The starting design is a nanobody set against the heat shock protein HspQ from Nitrobacteraceae, which it grips with all three CDR loops and part of its framework.

Target sequence: MSKTSFAKFGIGQVIRHRVYEFRGVVFDVDPEFADCSGTHDAILVELRSRRDQPFYYLFAENDQNPYIAYVSEQNLMPDPTDEPVSHPQLDHLFARDENGGYRWRNVMIN

Starting nanobody: QVQLVESGGGLVQPGRSLRLSCAASGYTGIIALSAWYRQAPGKQRELVASITKSGRINYADSVKGRFTISRDNGKNTVYLQMNSLKPEDTAVYYCNVLGNGYWGQGTQVTVSS

Numbering is sequential along each chain and follows no antibody scheme. In CDR1, Ala32 bonds through its backbone to target Asp41, and Leu33 lies against target Phe27, Phe59 and Leu93. CDR2 meets the target's Asp28, Asp30 and Trp104, while CDR3 reaches its Asp41, Gln89 and Leu93. The framework rests on target His92, Leu93 and Met108.

All structures and outcomes here are a model's predictions, unverified by experiment. Each variant is built on and compared with the reference, the best design up to that point.

The first variant is Leu33Phe/Arg56Tyr. Leu33 sits on the hydrophobic patch just described, and Arg56 in CDR2 touches target Ile11 and forms a salt bridge with target Asp28. The modelled interface improves, and this becomes the reference. Phe33 keeps the leucine's contacts and adds target Gln89 and a backbone hydrogen bond to Asp41. Tyr56 trades the salt bridge for packing on target Asp28 and Trp104. Either ring may help by covering more surface.

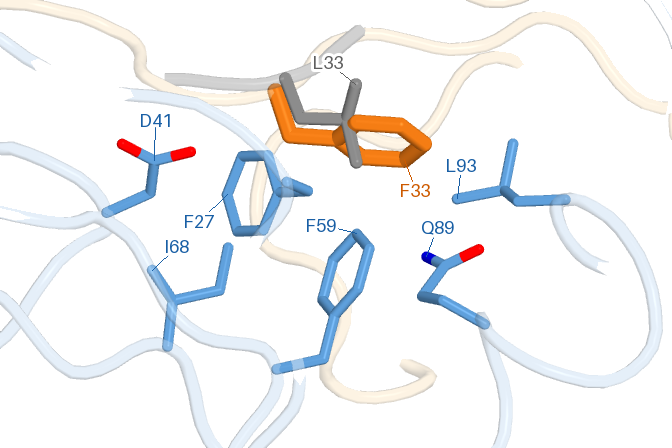
Leu33Phe among target Phe27, Phe59, Gln89 and Leu93, with the old side chain gray, the new one orange and the target blue. Dashes in these pictures mark polar contacts in a single prediction; some don't hold up in repeat predictions, and the text doesn't count them.

Tyr56Ile/Tyr59Phe changes two CDR2 residues, one lying on target Ile11, Asp28 and Trp104, the other on target Met108. Predicted affinity is higher, and both mutations are carried forward. Ile56 retains target Ile11 and Trp104, while the binder's Phe59 stays on Met108 and gains backbone hydrogen bonds to target Asn106. Less polar side chains may let this stretch settle closer.

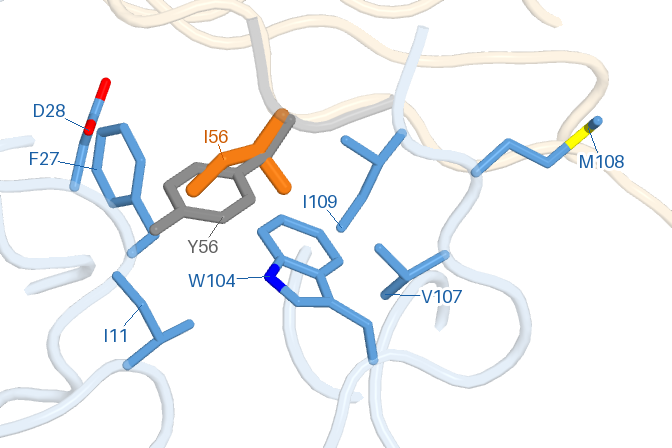
Tyr56Ile beside target Ile11, Asp28 and Trp104.

In Phe33Leu/Asn100Tyr, the ring on the hydrophobic patch reverts to leucine, and CDR3's Asn100, which rests on target Pro88, becomes aromatic. Predicted binding is reduced. Leu33 reaches only target Phe27 and Phe59, and Tyr100 merely grazes target Gln89. Leucine probably underfills the site, though the tyrosine may share the blame.

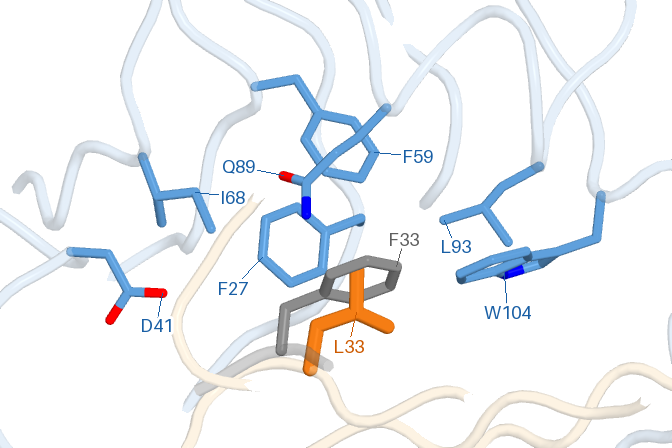
Phe33Leu with target Phe27, Phe59, Gln89 and Leu93.

Gly29Pro/Phe33Leu/Leu98Ser combines the same reversion with changes to Gly29, whose backbone bonds to target His40, and Leu98, which lies on target Tyr67 and Ile68. The modelled interface deteriorates sharply. Pro29 touches target Thr39 instead, Ser98 bonds to target Asp41, and Leu33 again covers less. The binder's Val2 and Tyr27 also leave His40, suggesting that the rigid proline disturbs CDR1.

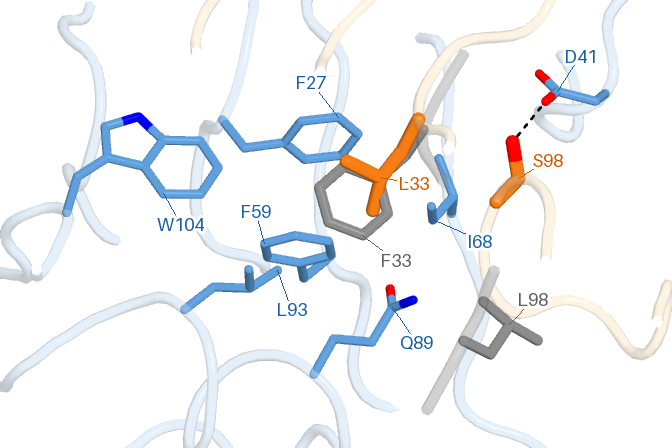
Phe33Leu and Leu98Ser near target Phe27, Asp41, Phe59 and Ile68.

Thr28Leu/Phe33Leu pairs the smaller residue on the patch with a change at Thr28, another backbone partner of target His40. Predicted affinity is lower. Leu28 finds no lasting contact, and Leu33 keeps its backbone bond to target Asp41 but loses Gln89 and Leu93. Both losses could contribute.

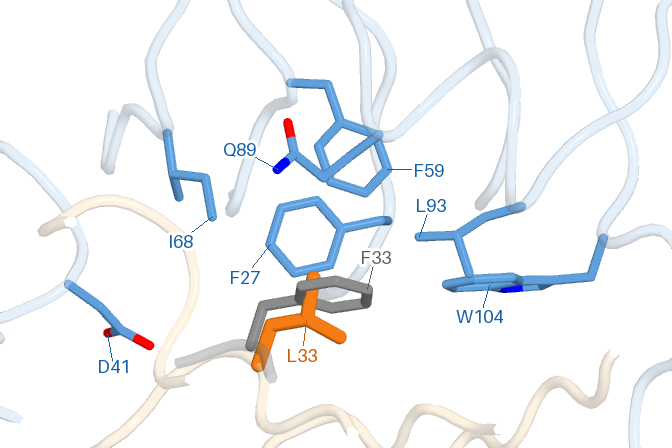
Phe33Leu facing target Phe27, Asp41, Phe59 and Leu93.

Ala32 bonds to target Asp41 and touches target Tyr57, while Leu98 lies on target Tyr67 and Ile68. With Ala32Thr/Leu98Ile, predicted binding is reduced. Thr32 adds a hydrogen bond to Asp41, but the binder's Phe33 and Val97 lose hold of that residue, and Ile98 only brushes the target. Branching near the backbone may fit poorly at either site.

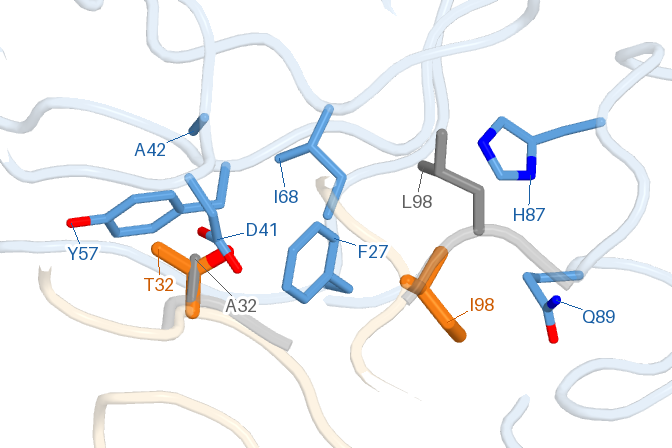
Ala32Thr and Leu98Ile around target Asp41, Tyr57, Ile68 and Gln89.

Ala32Tyr/Ile56Arg enlarges the same alanine and restores arginine where Ile56 meets target Ile11 and Trp104. Predicted affinity is much lower, and the nanobody shifts position. Tyr32 lies against target Cys36, Ile43, Tyr57 and Ile68, but neither it nor Phe33 bonds to target Asp41. Arg56 only packs on target Asp28. The tyrosine's bulk plausibly pushes CDR1 out of place.

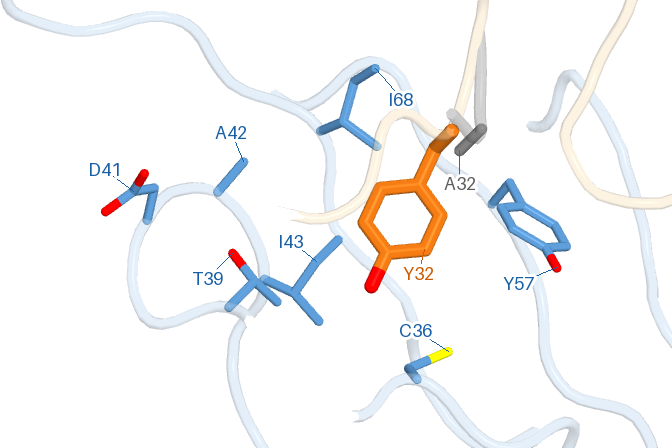
Ala32Tyr among target Cys36, Ile43, Tyr57 and Ile68.

Ala35Phe/Phe59Tyr alters a CDR1 alanine that just reaches target Gln89, and the phenylalanine that holds target Asn106 and Met108. The modelled interface deteriorates greatly. Phe35 meets target Leu93, but the pose moves, Tyr59 only skims target Trp104, and Ala32 and Phe33 lose their bonds to target Asp41. Earlier references accommodate Tyr59, so crowding by Phe35 is the likelier cause.

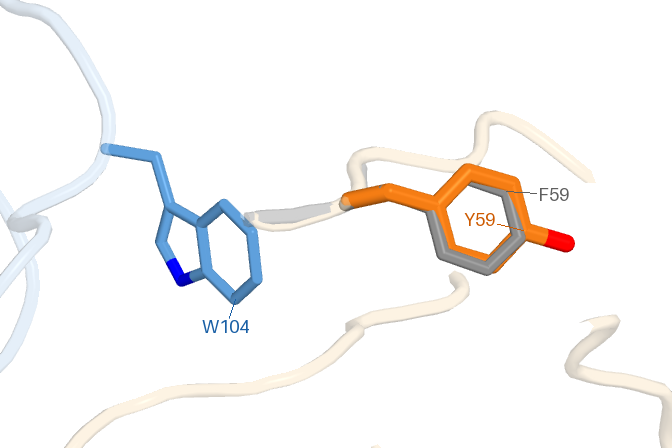
Phe59Tyr near target Trp104, with the old binder laid onto the new pose.

Leu98Gly/Asn100Trp/Gly101Gln reworks CDR3, where Leu98 touches target Tyr67 and Ile68, Asn100 touches target Pro88, and Gly101 has no regular partner. Predicted binding is improved, and all three mutations enter the reference. Trp100 spreads across target Pro88, Gln89 and His92, and the binder's Asn96 gains a hydrogen bond to Gln89. Gly98 and Gln101 make only light contact. The broad indole is a plausible source of the gain, perhaps with glycine freeing the loop to place it.

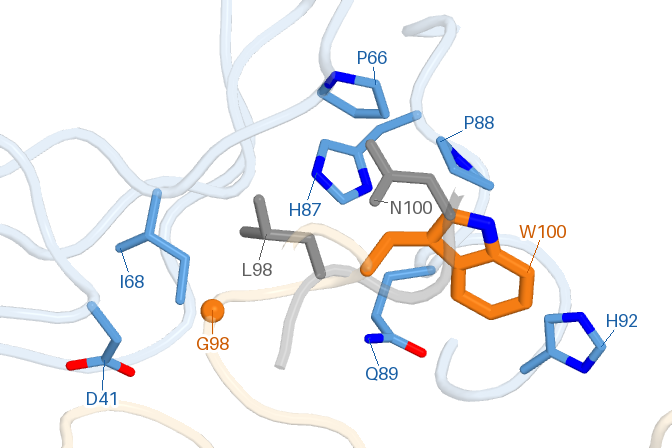
Leu98Gly and Asn100Trp with target Ile68, Pro88, Gln89 and His92, the old binder laid onto the new pose.

Ala32Pro/Trp100Asn/Gln101Asp replaces the alanine bonded to target Asp41, the tryptophan on target Pro88, Gln89 and His92, and the glutamine that brushes target Asp41, Pro66 and Tyr67. Predicted affinity is lower. Pro32 packs on target Tyr57 and Ile68, but has no amide hydrogen to donate, and both it and Phe33 lack the bond to Asp41. Asn100 turns to Asp41, and Asp101 stays clear. Losing backbone bonds and indole packing together probably accounts for this.

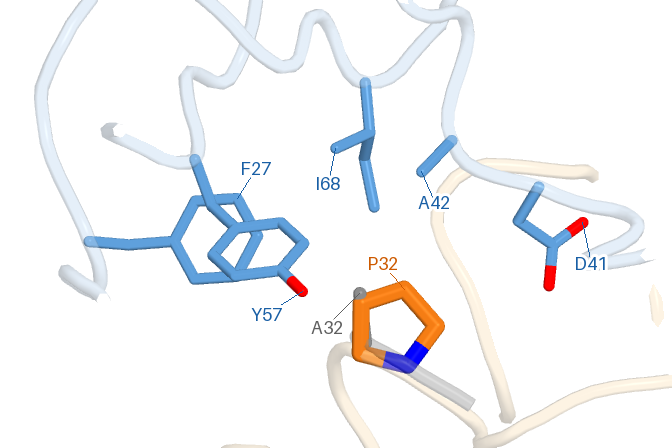
Ala32Pro beside target Asp41, Tyr57 and Ile68.

In CDR1, Gly26 bonds through its backbone to target Thr39. In CDR2, Lys53 bonds to target Asp28, forms a salt bridge with Asp30 and lies on Tyr57. Gly26Tyr/Lys53Phe leaves predicted binding greatly reduced. The model cannot place the nanobody reliably, so there are no new contacts to interpret. Removing a positive charge from an acidic site is one possible cause, and losing glycine's flexibility is another.

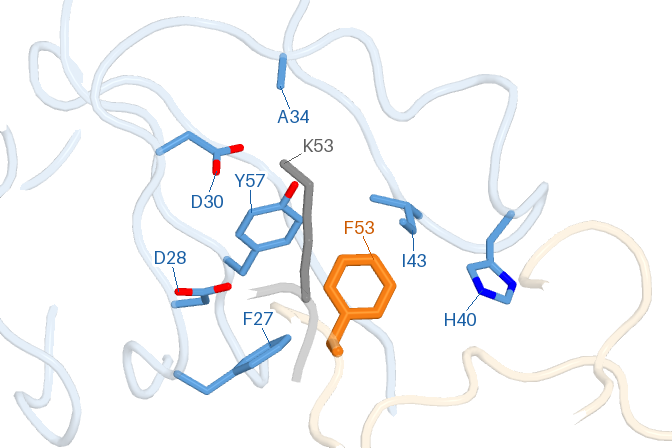
Lys53Phe with target Asp28, Asp30 and Tyr57.

Gly29Thr/Ile31Tyr/Gly98Arg enlarges three lightly engaged residues: Gly29 by target Thr39 and His40, Ile31 by Asp41, and Gly98 by Asp41 and Ile68. The modelled interface deteriorates. Thr29 and Tyr31 make no stable contact. Arg98 packs on target Asp41 without a salt bridge, and may displace the binder's Phe33 and Val97, which both lose that residue.

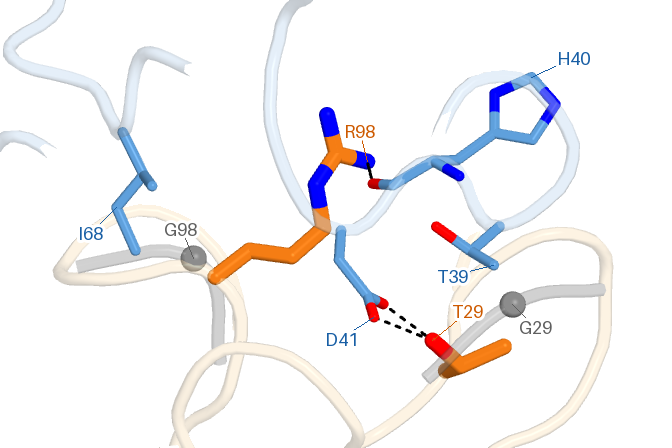
Gly98Arg and Gly29Thr near target Thr39, His40, Asp41 and Ile68.

Ile31His/Trp100Thr swaps the isoleucine at the edge of target Asp41 and the tryptophan over target Pro88, Gln89 and His92. Predicted affinity is lower. His31 forms hydrogen bonds to target Asp35 and Ser37, but Ala32 loses its bond to Asp41, and Thr100 hardly reaches the target. The new polar contacts apparently do not repay these losses.

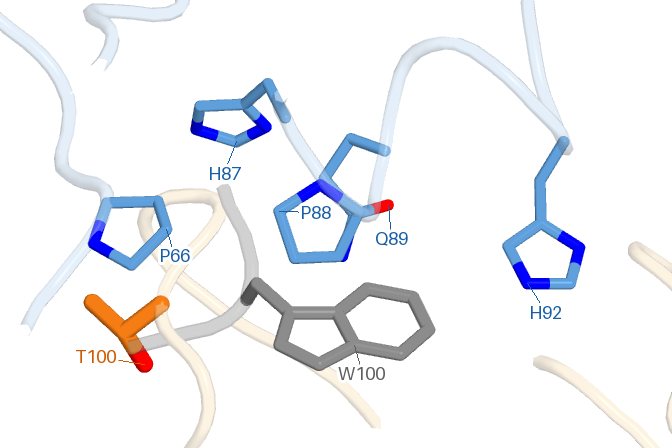
Trp100Thr opposite target Pro66, Pro88, Gln89 and His92.

Val97 packs on target Asp41, and Gly98 lies lightly against target Asp41 and Ile68. In Val97Asn/Gly98Tyr, predicted binding is strongly reduced. Neither new side chain makes more than glancing contact, while Asn96 loses target Gln89 and Trp100 loses target His92. This suggests that the two positions matter for the shape of CDR3.

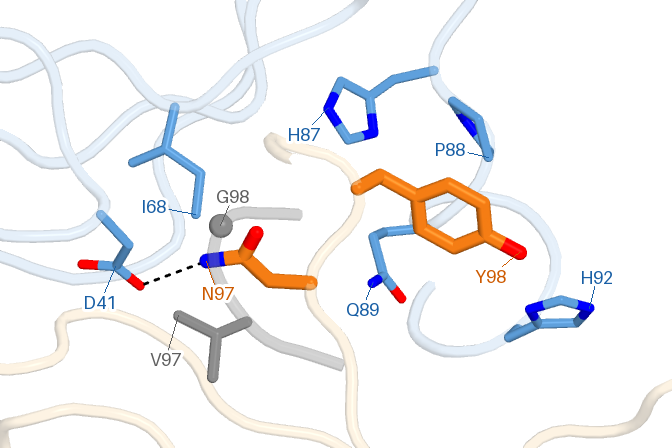
Gly98Tyr and Val97Asn near target Asp41, Ile68 and Gln89, with the old binder laid onto the new pose.

Asn58Lys/Tyr102Asn changes a CDR2 asparagine that rests on target Trp104 and bonds to the backbone of target Asn106, plus a CDR3 tyrosine with no consistent contact. The modelled interface deteriorates. Lys58 lies on target Leu93 and Trp104 but abandons Asn106, and the binder's Phe59 also loses a bond there. Asn102 remains unengaged. A short amide at 58 seems better suited to pairing with the target strand.

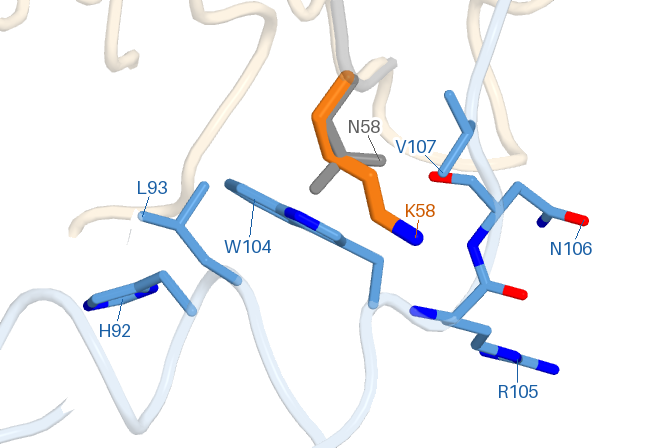
Asn58Lys beside target Leu93, Trp104 and Asn106.

Gly29Gln/Phe33Leu/Gln101Phe alters the ring on the hydrophobic patch and two peripheral residues, Gly29 near target His40 and Gln101 near target Tyr67. Predicted affinity is lower. Gln29 and Phe101 find no firm partner, and Leu33 once more lacks target Gln89 and Leu93, consistent with that site favoring the larger side chain.

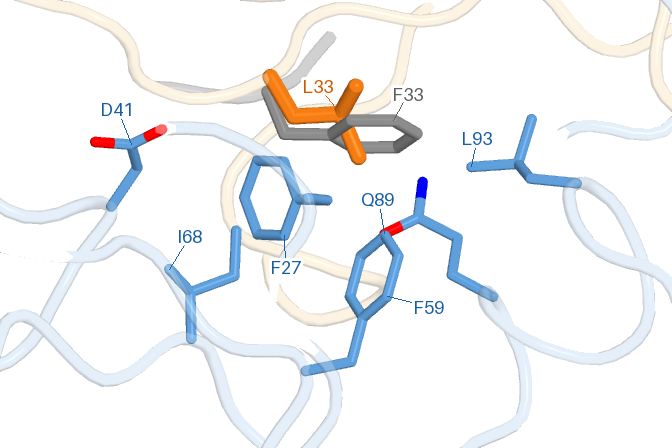
Phe33Leu against target Phe27, Phe59, Gln89 and Leu93.

Gly29Asp/Phe59Trp/Trp100Thr changes the glycine near target His40, the phenylalanine on target Asn106 and Met108, and the tryptophan on target Pro88, Gln89 and His92. Predicted binding is reduced. Asp29 packs on His40, and Trp59 keeps Met108 but loses the backbone-to-backbone bond with Asn106. Thr100 covers only Pro88, so lost packing is again a likely contributor.

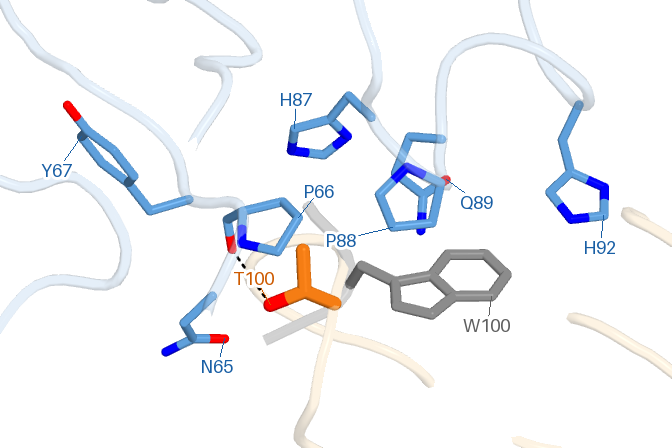
Trp100Thr with target Pro88, Gln89 and His92.

Asn96Tyr/Gln101Ile replaces the asparagine bonded to target Gln89 and the glutamine skirting target Asp41, Pro66 and Tyr67. The modelled interface deteriorates. Tyr96 both bonds to and packs on Gln89, but Trp100 loses target Gln89 and His92, and Ile101 makes no lasting contact. The two rings may compete for the same surface.

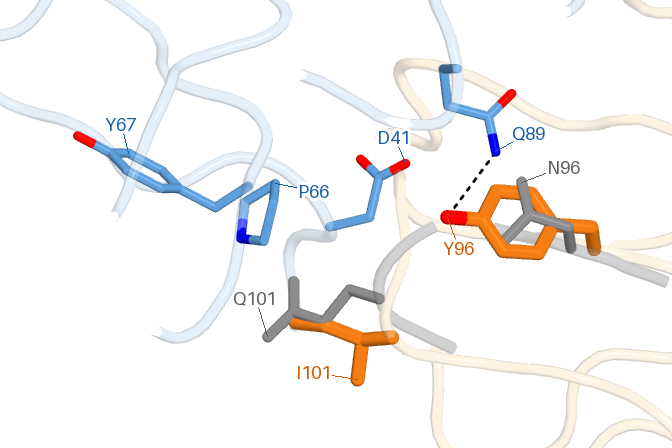
Asn96Tyr and Gln101Ile near target Asp41, Pro66, Tyr67 and Gln89.

The best design overall is Leu33Phe/Arg56Ile/Tyr59Phe/Leu98Gly/Asn100Trp/Gly101Gln. Its predicted binding is much improved over the start, and its modelled interface is of moderate confidence.

Final nanobody: QVQLVESGGGLVQPGRSLRLSCAASGYTGIIAFSAWYRQAPGKQRELVASITKSGIINFADSVKGRFTISRDNGKNTVYLQMNSLKPEDTAVYYCNVGGWQYWGQGTQVTVSS

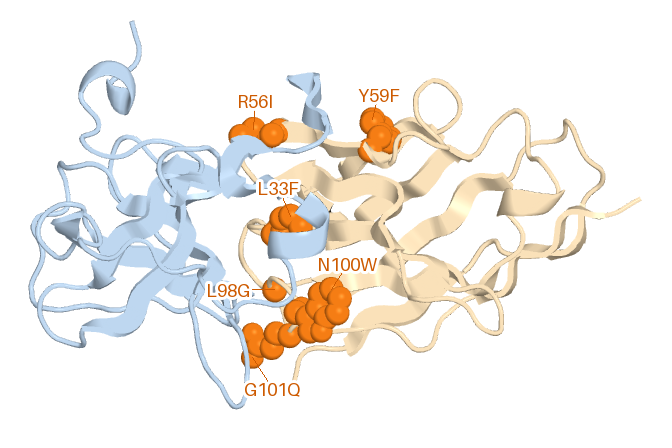
The final complex, with the target pale blue, the binder pale orange and side chains that differ from the start as orange spheres.

No mutation is tested alone, so preferences at individual positions are inferred. The predictions favor phenylalanine at binder position 33, spanning target Phe27, Phe59, Gln89 and Leu93, and tryptophan at 100, covering target Pro88, Gln89 and His92. In CDR2 they favor Lys53 against target Asp30, with Thr52 and Ser54 bonding to target Asp28. A compact hydrophobic residue at 56 suits target Trp104, and the binder's Asn58 and Phe59 pair with the target strand at Asn106 to Met108.

Around target Thr39 to Asp41, the predictions favor backbone hydrogen bonds from CDR1, with small residues at 26, 29 and 32. In CDR3, Asn96, Val97 and Gly98 appear to support the tryptophan's placement. The changes to avoid are proline in CDR1, bulk at 32, 35 or 98, a smaller residue at 33 or 100, and new side-chain contacts that come at the cost of the backbone bonds to target Asp41 and Asn106.